# A Nanobody Against the Thioesterase YbgC, One Edit at a Time

The target was YbgC from Bacillota, an acyl-CoA thioester hydrolase, an enzyme of the kind that cuts the thioester bond joining an acyl group to coenzyme A. The sequence used may be a single domain of the protein.

Target sequence: MFLKPYIRTAYYYETDQMAIIHHSNYIRWMEEARLDLLNQIGLNYRSIEQANLLIPVLSVSCNYQTLVHYDDTIVIETELEQFNGLRFTLSYKIYSKDRTILHATGSSSHCFLDKNFKPVRLKKDYPVIYQTLLELQNNSIQN

The site combined helices and loops. Its greasy side chains included I41, L43, A51, L53, V128 and I129. Around them lay polar and charged groups, among them Q131, T132 and E135 on a helix and R121 and D125 in or beside loops. A binder here had to fill the greasy part while coping with the charged surroundings.

The binder was a nanobody, a single antibody domain that reaches its target mainly through three loops, CDR1 to CDR3. Residues are numbered sequentially along each chain, not by an antibody scheme.

Starting binder: EVQLVESGGGVVQPGGSLRLSCVASRIAVGDLSVAWYRQTPGNQRDWLATIYTSGSILYADSVKGRFTVSRDNAKNTVYLQMNSLRPEDTALYYCRDIFSPYWGQGTLVTVSS

Here is the predicted structure of the unmutated complex.
């Protein structure tokens, strides 16, 4: 569709003593990919803050399959799996540069809160956000 | 703080065309993601299309191919070009920013013989 995957280089400082990427950095990579996806639909970090919205992470998981090394280029495909008007779930696939190797898969769940940490009803209060997430759920990322 | 004002509605014959305007104030329209909606009496508002700050556009299936959204930064305006209009397109049309909590007054489009 119109969403691009997230691409980055694995950096030296992300390695452990065995010179492989420490597993904790995959969680940070998924966060970067999530923020990039939000930015592509106009929900950039600064605008969300100015609107007094919060998007906390409720859960996160990652399954590691092949190692990533310093200077590897990775490609992260993020899809919206479920959206019920209050919560949404994302899935992540972390690939090699040419997408021939799957390094990891992941999942995360989220909700929208106001500045007082109370649930936001997106359909009523932010209908454009609500509609955007509905359209993303109805369309898969195939690129 | 951001105000969007709809205009350009009117009466048009089936098959005709009409261009609606959504004029932004207090912020550059290029920094907004703007959606078009319409509403018939007794019904909920229906989403039609959204133009994002990136310039990417999504359309509802019901209007794809007939309606086109565009943005003119010099006039601080988002347009909805409506072609091949049908009687079922008769509605009150609204534009809304992604973060705004408000609906405007809307602009009425009537498609009739």
């Amino acid at each position: 569709m119109f969403l691009k995957p997230y691409i980055r280089t694995a950096y030296y400082y992300e390695t452990d003593q065995m010179a492989i990427i420490h597993h904790s950095n995959y969680i940070r990579w998924m966060e970067e990919a999530r923020l990039d996806l939000l930015n592509q639909i106009g929900l950039n970090y600064r605008s969300i803050e100015q609107a007094n919205l919060l998007i906390p992470v409720l859960s996160v998981s990652c399954n590691y399959q092949t190692l990533v090394h310093y200077d590897d280029t990775i490609v992260i495909e993020t899809e919206l799996e479920q959206f019920n008007g209050l919560r949404f779930t994302l899935s992540y696939k972390i690939y090699s540069k040419d997408r021939t190797i799957l390094h990891a898969t992941g999942s995360s769940s989220h909700c929208f809160l106001d500045k007082n940490f109370k649930p936001v009803r997106l359909k009523k209060d932010y209908p454009v956000i609500y509609q955007t997430l509905l359209e993303l759920q109805n369309n898969s990322i195939q690129n | 703080e951001v105000q969007l004002v709809e205009s350009g509605g009117g009466v048009v014959q089936p098959g005709g065309s009409l261009r609606l305007s959504c004029v932004a104030s207090r912020i550059a329209v290029g920094d907004l993601s703007v959606a078009w909606y319409r509403q018939t009496p007794g019904n909920q508002r229906d989403w039609l299309a959204t133009i994002y700050t990136s310039g990417s556009i999504l359309y509802a299936d019901s209007v794809k191919g007939r309606f086109t959204v565009s943005r003119d930064n010099a006039k601080n305006t988002v347009y909805l070009q409506m072609n091949s209009l049908r009687p079922e397109d008769t509605a009150l049309y609204y534009c809304r920013d992604i973060f705004s909590p408000y609906w405007g007054q809307g602009t009425l489009v009537t498609v009739s013989s």

In the starting model, the binder's CDR3 residues I98 and F99 sat among the target's L43, S47, A51, L53, V128 and I129. CDR2 supplied Y52, against I41 and T132, and L58, against F2 and E135. The framework residue W47 lay on Q131 and E135.

Every structure here was modelled, and every change in binding was computed; none was measured. Each trial altered the incumbent, the best design so far, and an edit was carried forward only if it was predicted to bind better.

## Trial 1: S56N

S56 sat in the binder's CDR2, where its small polar side chain rested against the target's F2. The edit S56N put a larger, still uncharged polar side chain there.

It was predicted to leave binding about the same, so the starting design remained the incumbent. N56 touched M1 instead of F2. One small contact had replaced another, which may be why little changed.

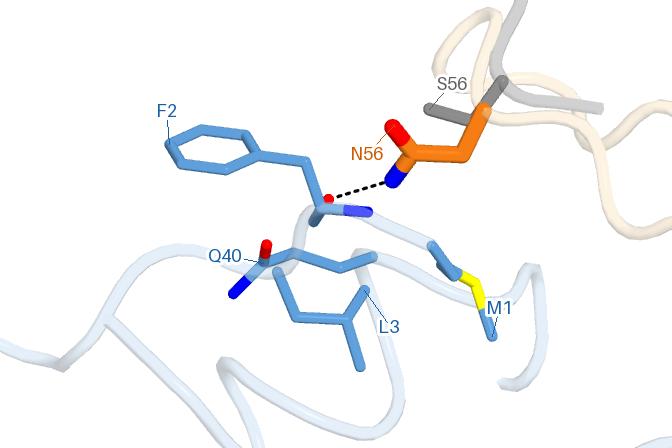
Close-up of S56N, with the old side chain in gray, the new one in orange and the target's M1, F2, L3 and Q40 in blue. Throughout, dashed lines are the polar contacts of just the one model drawn; only those that persist from model to model count as bonds in the text.

## Trial 2: P101R

P101 lay near the end of the binder's CDR3, close to the target's D125 but making little contact with it. The edit P101R replaced a compact, uncharged residue with a long, positively charged one.

This edit was predicted to improve binding, and the design carrying R101 became the incumbent. R101 formed a salt bridge with D125, hydrogen-bonded to that residue's backbone and lay against Y126. Elsewhere, the binder's W47, T50 and Y52 gained hydrogen bonds to E135, while A35 lost its contact with V128, R96 its contact with P127, and Y52 its hydrogen bond to T132. The likely reason for the gain is the pairing of opposite charges at D125, though the other shifts may have contributed.

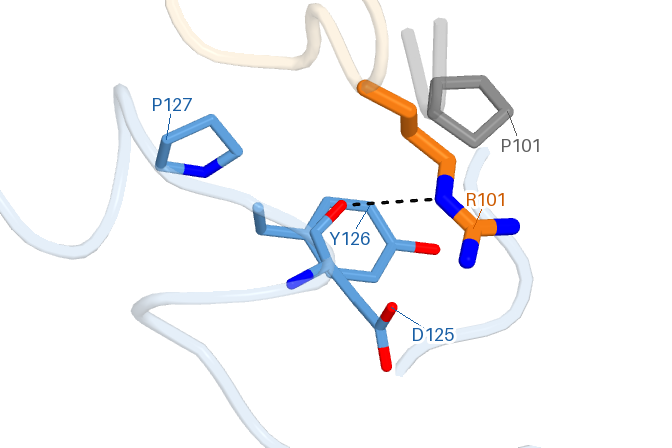
Close-up of P101R with the target's D125, Y126 and P127.

## Trial 3: Y52A

In the incumbent, the CDR2 residue Y52 lay against the target's F2 and I41 and hydrogen-bonded to E135. The edit Y52A cut this large aromatic side chain back to a single methyl group.

It was computed to be unfavorable, and Y52 was kept. A52 came only loosely near N39, Q40 and G42, and the whole binder shifted on the target. W47 also lost its contact with Q131 and its hydrogen bond to E135. Alanine can supply neither the aromatic bulk nor the hydrogen bond of tyrosine, which probably accounts for the loss.

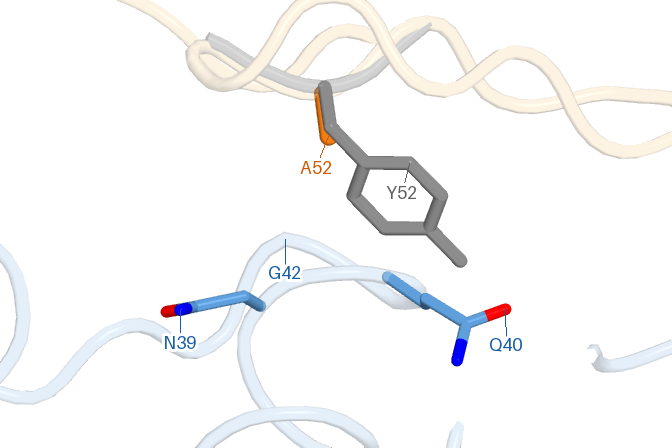
Close-up of Y52A, with the old binder laid onto the new pose and the target's N39, Q40 and G42 shown.

## Trial 4: T53S

T53, also in CDR2, hydrogen-bonded through its side chain to the target backbone at N39, Q40 and G42, and rested against G42. The edit T53S kept the hydroxyl group but removed a methyl.

The edit was predicted to impair binding, so T53 stayed in the incumbent. S53 kept the backbone hydrogen bonds but lost the closer contact with G42. The hydrogen bonds from W47, T50 and Y52 to E135 also disappeared. The missing methyl may have loosened the fit at G42, but the contacts do not show whether that or the changes at E135 mattered more.

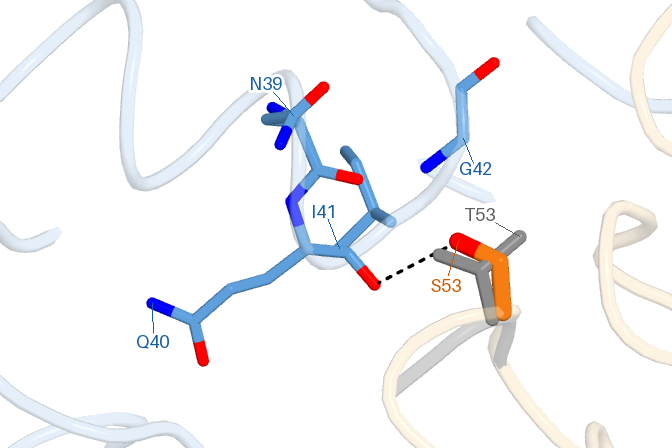
Close-up of T53S with the target's N39, Q40, I41 and G42.

## Trial 5: L58N

L58 stood at the far end of CDR2, its greasy side chain against the target's F2, E135 and N139. The edit L58N introduced a polar side chain of similar size.

Binding was predicted to diminish by a large margin, and L58 was retained. N58 came only loosely near Q40, leaving all three earlier partners. Y52 lost its contact with F2, and W47 and T50 lost their hydrogen bonds to E135, although F99 gained a contact with L53. A plausible reading is that a polar amide could not replace leucine's greasy contact, especially beside F2.

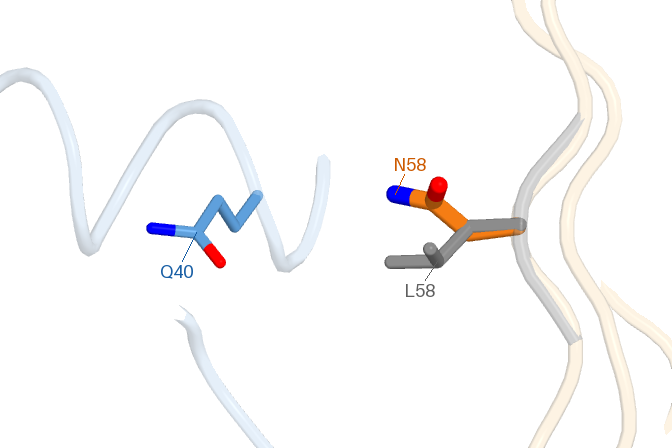
Close-up of L58N, with the old binder laid onto the new pose and the target's Q40 shown.

## Trial 6: I98M

I98 was at the heart of the binder's CDR3. Its side chain met the target's L43, V128, I129 and T132, and its backbone hydrogen-bonded to the backbone of I129. The edit I98M exchanged a branched greasy side chain for a longer, unbranched one.

The change was predicted to boost binding, and M98 joined R101 in the incumbent. M98 still met L43, V128 and I129, but the contact with T132 and the backbone hydrogen bond were gone. Around it, A35 regained V128, Y52 regained its hydrogen bond to T132 and F99 reached L53, while W47 and T50 lost their hydrogen bonds to E135. Methionine's greater flexibility may have let the neighboring residues settle better, but the mixed contacts do not prove it.

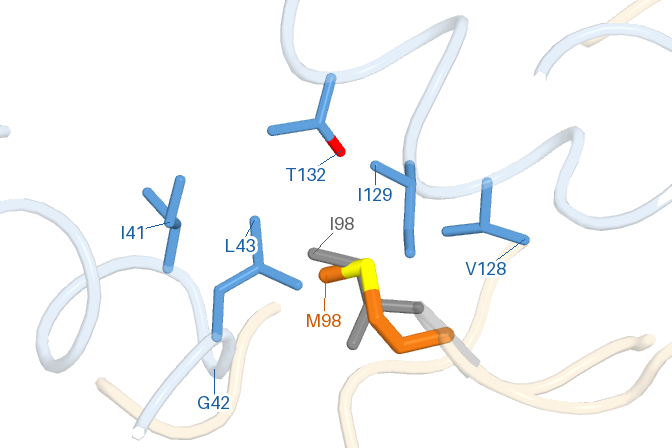
Close-up of I98M with the target's I41, G42, L43, V128, I129 and T132.

## Trial 7: S56Y

Position 56 was altered again, this time in the improved background, where S56 still rested against the target's F2. The edit S56Y installed a large aromatic side chain.

The predicted effect on binding was negligible, and S56 was kept. Y56 spread over M1, F2 and L3, but the binder's L58 lost its own contact with F2. The new surface may have been offset by that loss.

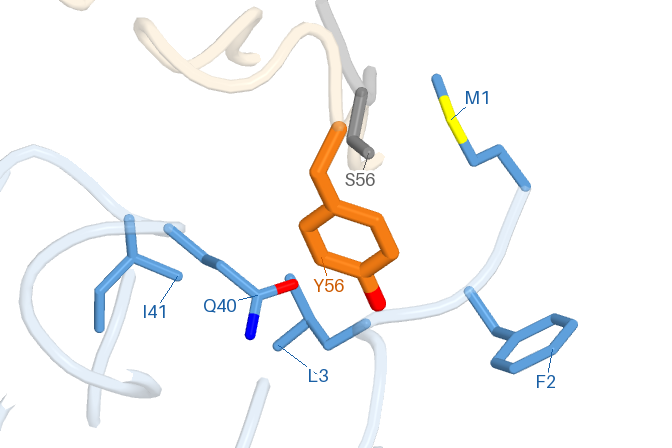
Close-up of S56Y with the target's M1, F2, L3, Q40 and I41.

## Trial 8: T53D

In this incumbent, T53 was only loosely near the target's N39, Q40 and G42. The edit T53D swapped its neutral side chain for a negatively charged one.

It was computed to be favorable, so D53 was carried forward alongside R101 and M98. Yet D53 itself made only slight contact, now near G42 and N44, and the binder's S54 lost a hydrogen bond to the backbone of Q40. M98 gained a contact with G42, while R101 came close to R121, a residue of the same charge. These contacts do not explain the predicted gain.

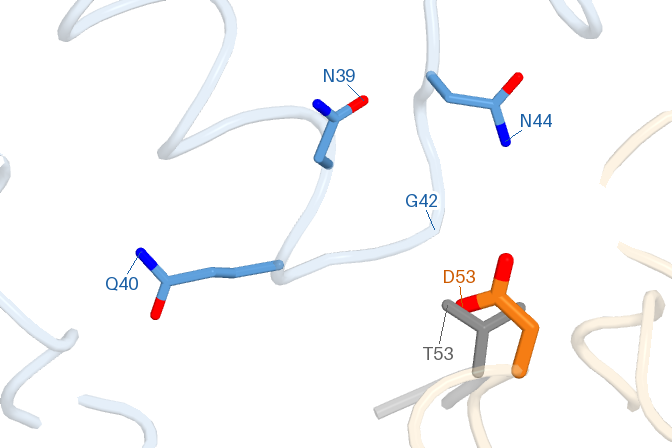
Close-up of T53D with the target's N39, Q40, G42 and N44.

## Trial 9: M98Y

M98 now touched the target's G42, L43, V128 and I129. The edit M98Y brought in an aromatic ring with a hydroxyl group.

Predicted binding was essentially level with the incumbent, which kept M98. Y98 retained all four partners, added I41 and T132, and hydrogen-bonded to T132 and to the backbone of I41. Against this, Y52 lost its contact with I41. The added contacts may simply have balanced the cost of fitting a bulkier side chain.

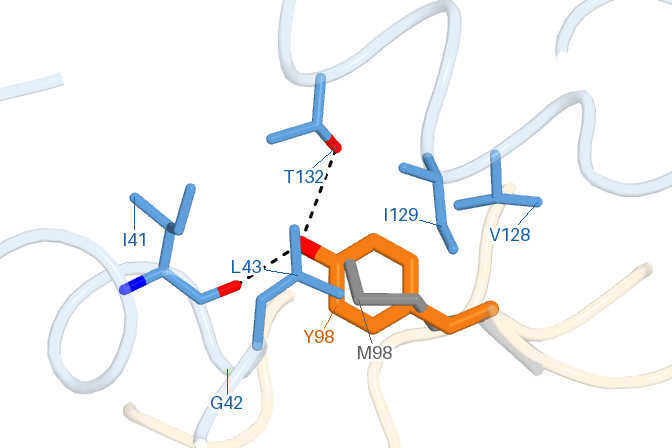
Close-up of M98Y with the target's I41, G42, L43, V128, I129 and T132.

## Trial 10: T50I

T50, at the start of CDR2, was only loosely near the target's V128. The edit T50I replaced a partly polar side chain with a wholly greasy one.

The edit was predicted to make little difference, and T50 remained. I50 rested against Q131. Because that partner is polar, a greasy side chain may have had little to gain.

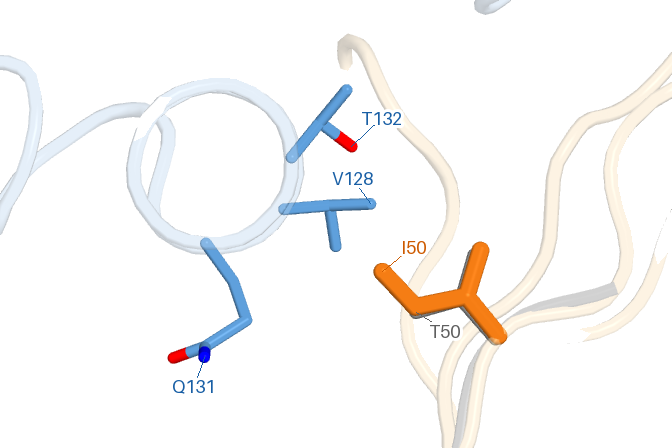
Close-up of T50I with the target's V128, Q131 and T132.

## Trial 11: R101M

R101 formed a salt bridge with the target's D125 and touched Y126, but also lay close to the positively charged R121. The edit R101M kept a long side chain and removed its charge.

Predicted binding held steady, and R101 stayed in place. M101 still touched D125 and Y126, without the salt bridge or the crowding of like charges. Losing an attraction and a repulsion together may have roughly cancelled out.

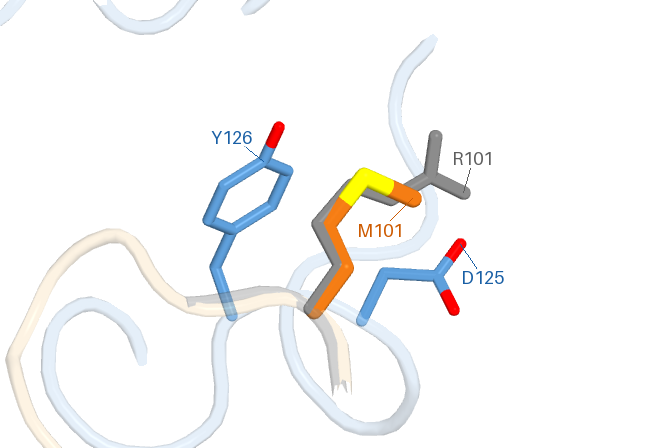
Close-up of R101M with the target's D125 and Y126.

## Trial 12: F99D

F99, in CDR3, was surrounded by the target's L43, S47, I48, A51, L53 and I129. The edit F99D replaced its aromatic ring with a short, negatively charged side chain.

This was predicted to impair binding severely, and F99 was kept. The model no longer placed the binder on the target with any confidence, so no new contacts can be described. A charge is poorly suited to such a greasy pocket, and that is the probable cause.

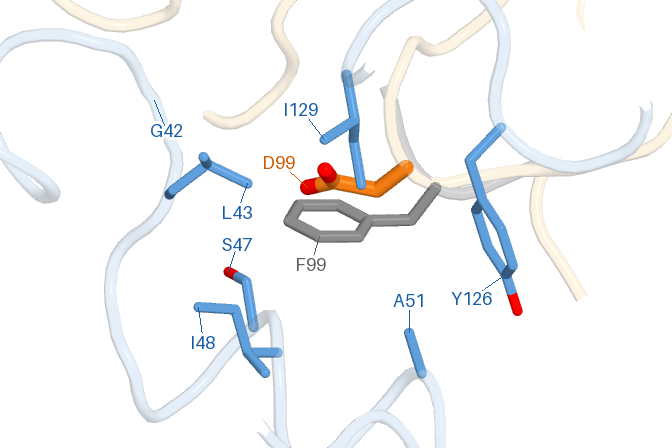
Close-up of F99D, with the variant laid onto the earlier design's pose and the target's G42, L43, S47, I48, A51, Y126 and I129 shown.

## Trial 13: D97A

D97, between R96 and M98 in CDR3, made only slight contact with the target's V128. The edit D97A removed its charge and most of its side chain.

No meaningful change in binding was predicted, and D97 stayed. A97 was just as loosely near V128, which fits a side chain that contributed little.

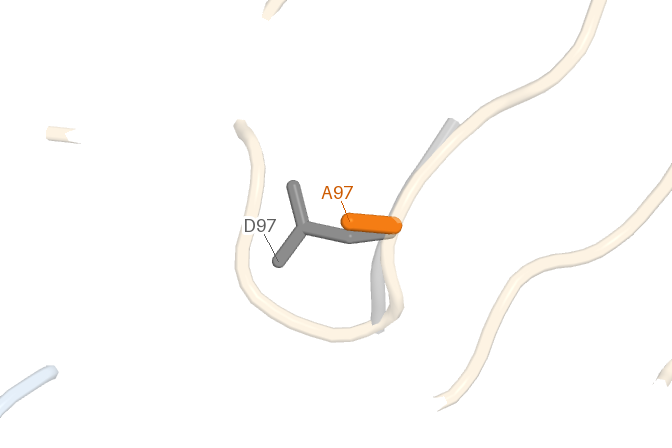
Close-up of D97A, where no target residue is close enough to be drawn.

## Trial 14: M98F

M98 still touched the target's G42, L43, V128 and I129. The edit M98F supplied an aromatic ring without the hydroxyl that tyrosine had carried in M98Y.

It was predicted to diminish binding, leaving M98 in the incumbent. F98 kept the four partners and added I41 and T132, while Y52 again lost I41. Unlike Y98, it formed no hydrogen bonds, so it may have had the cost of a bulky ring without that compensation.

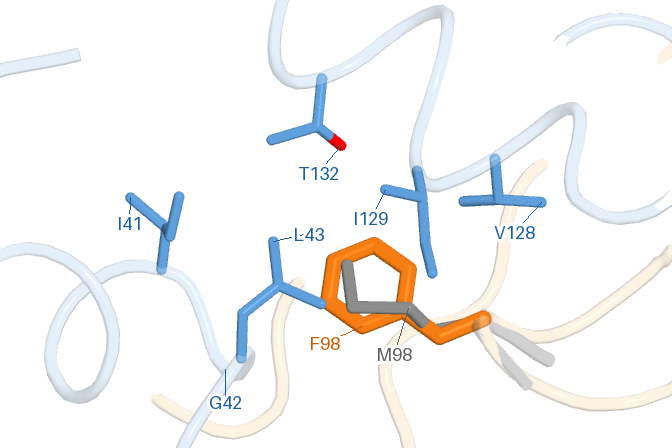
Close-up of M98F with the target's I41, G42, L43, V128, I129 and T132.

## Trial 15: S56D

In the incumbent, S56 no longer held a steady contact with the target. The edit S56D gave it a negative charge.

Binding was predicted to stay about the same, and S56 was retained. D56 came only loosely near M1, in keeping with a position at the margin of the interface.

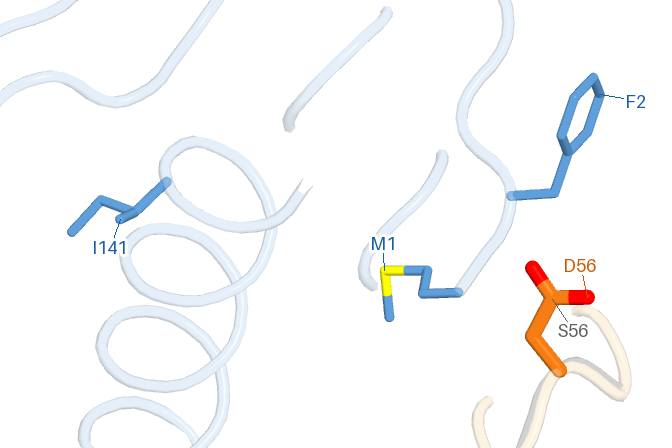
Close-up of S56D with the target's M1, F2 and I141.

## The final design

The best design was the incumbent from trial 8, which carried P101R, I98M and T53D. Overall, it was predicted to bind far better than the starting design.

Final binder: EVQLVESGGGVVQPGGSLRLSCVASRIAVGDLSVAWYRQTPGNQRDWLATIYDSGSILYADSVKGRFTVSRDNAKNTVYLQMNSLRPEDTALYYCRDMFSRYWGQGTLVTVSS

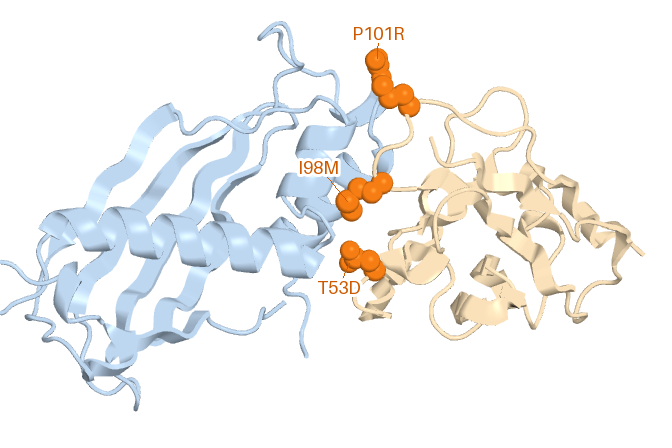
The whole final complex, with the target in pale blue, the binder in pale orange and the side chains that differ from the start as orange spheres.

## What this target wants from a binder

The predictions favor a greasy CDR3 tip. Position 99 needs a large aromatic side chain for the pocket around L43, A51, L53 and I129, and a negative charge there should be avoided. Position 98 favors flexible methionine over isoleucine or phenylalanine. Tyrosine was predicted to do about as well, perhaps because its hydrogen bonds repay its bulk.

CDR2 should keep tyrosine at 52, for its contacts with I41 and T132, and leucine at 58, beside E135; alanine and asparagine, respectively, were predicted to be costly. At 53, aspartate was favored over threonine, and serine was unfavorable when tried in an earlier background, but the contacts leave the benefit of aspartate unexplained.

At 101, a long side chain reaching D125 and Y126 seems useful. Arginine was favored over proline, yet methionine matched it, so a positive charge is not clearly required, and nearby R121 may limit its value. Positions 50, 56 and 97 tolerated the edits tried with little predicted change, which makes them weak places to seek affinity but possible places to adjust other properties.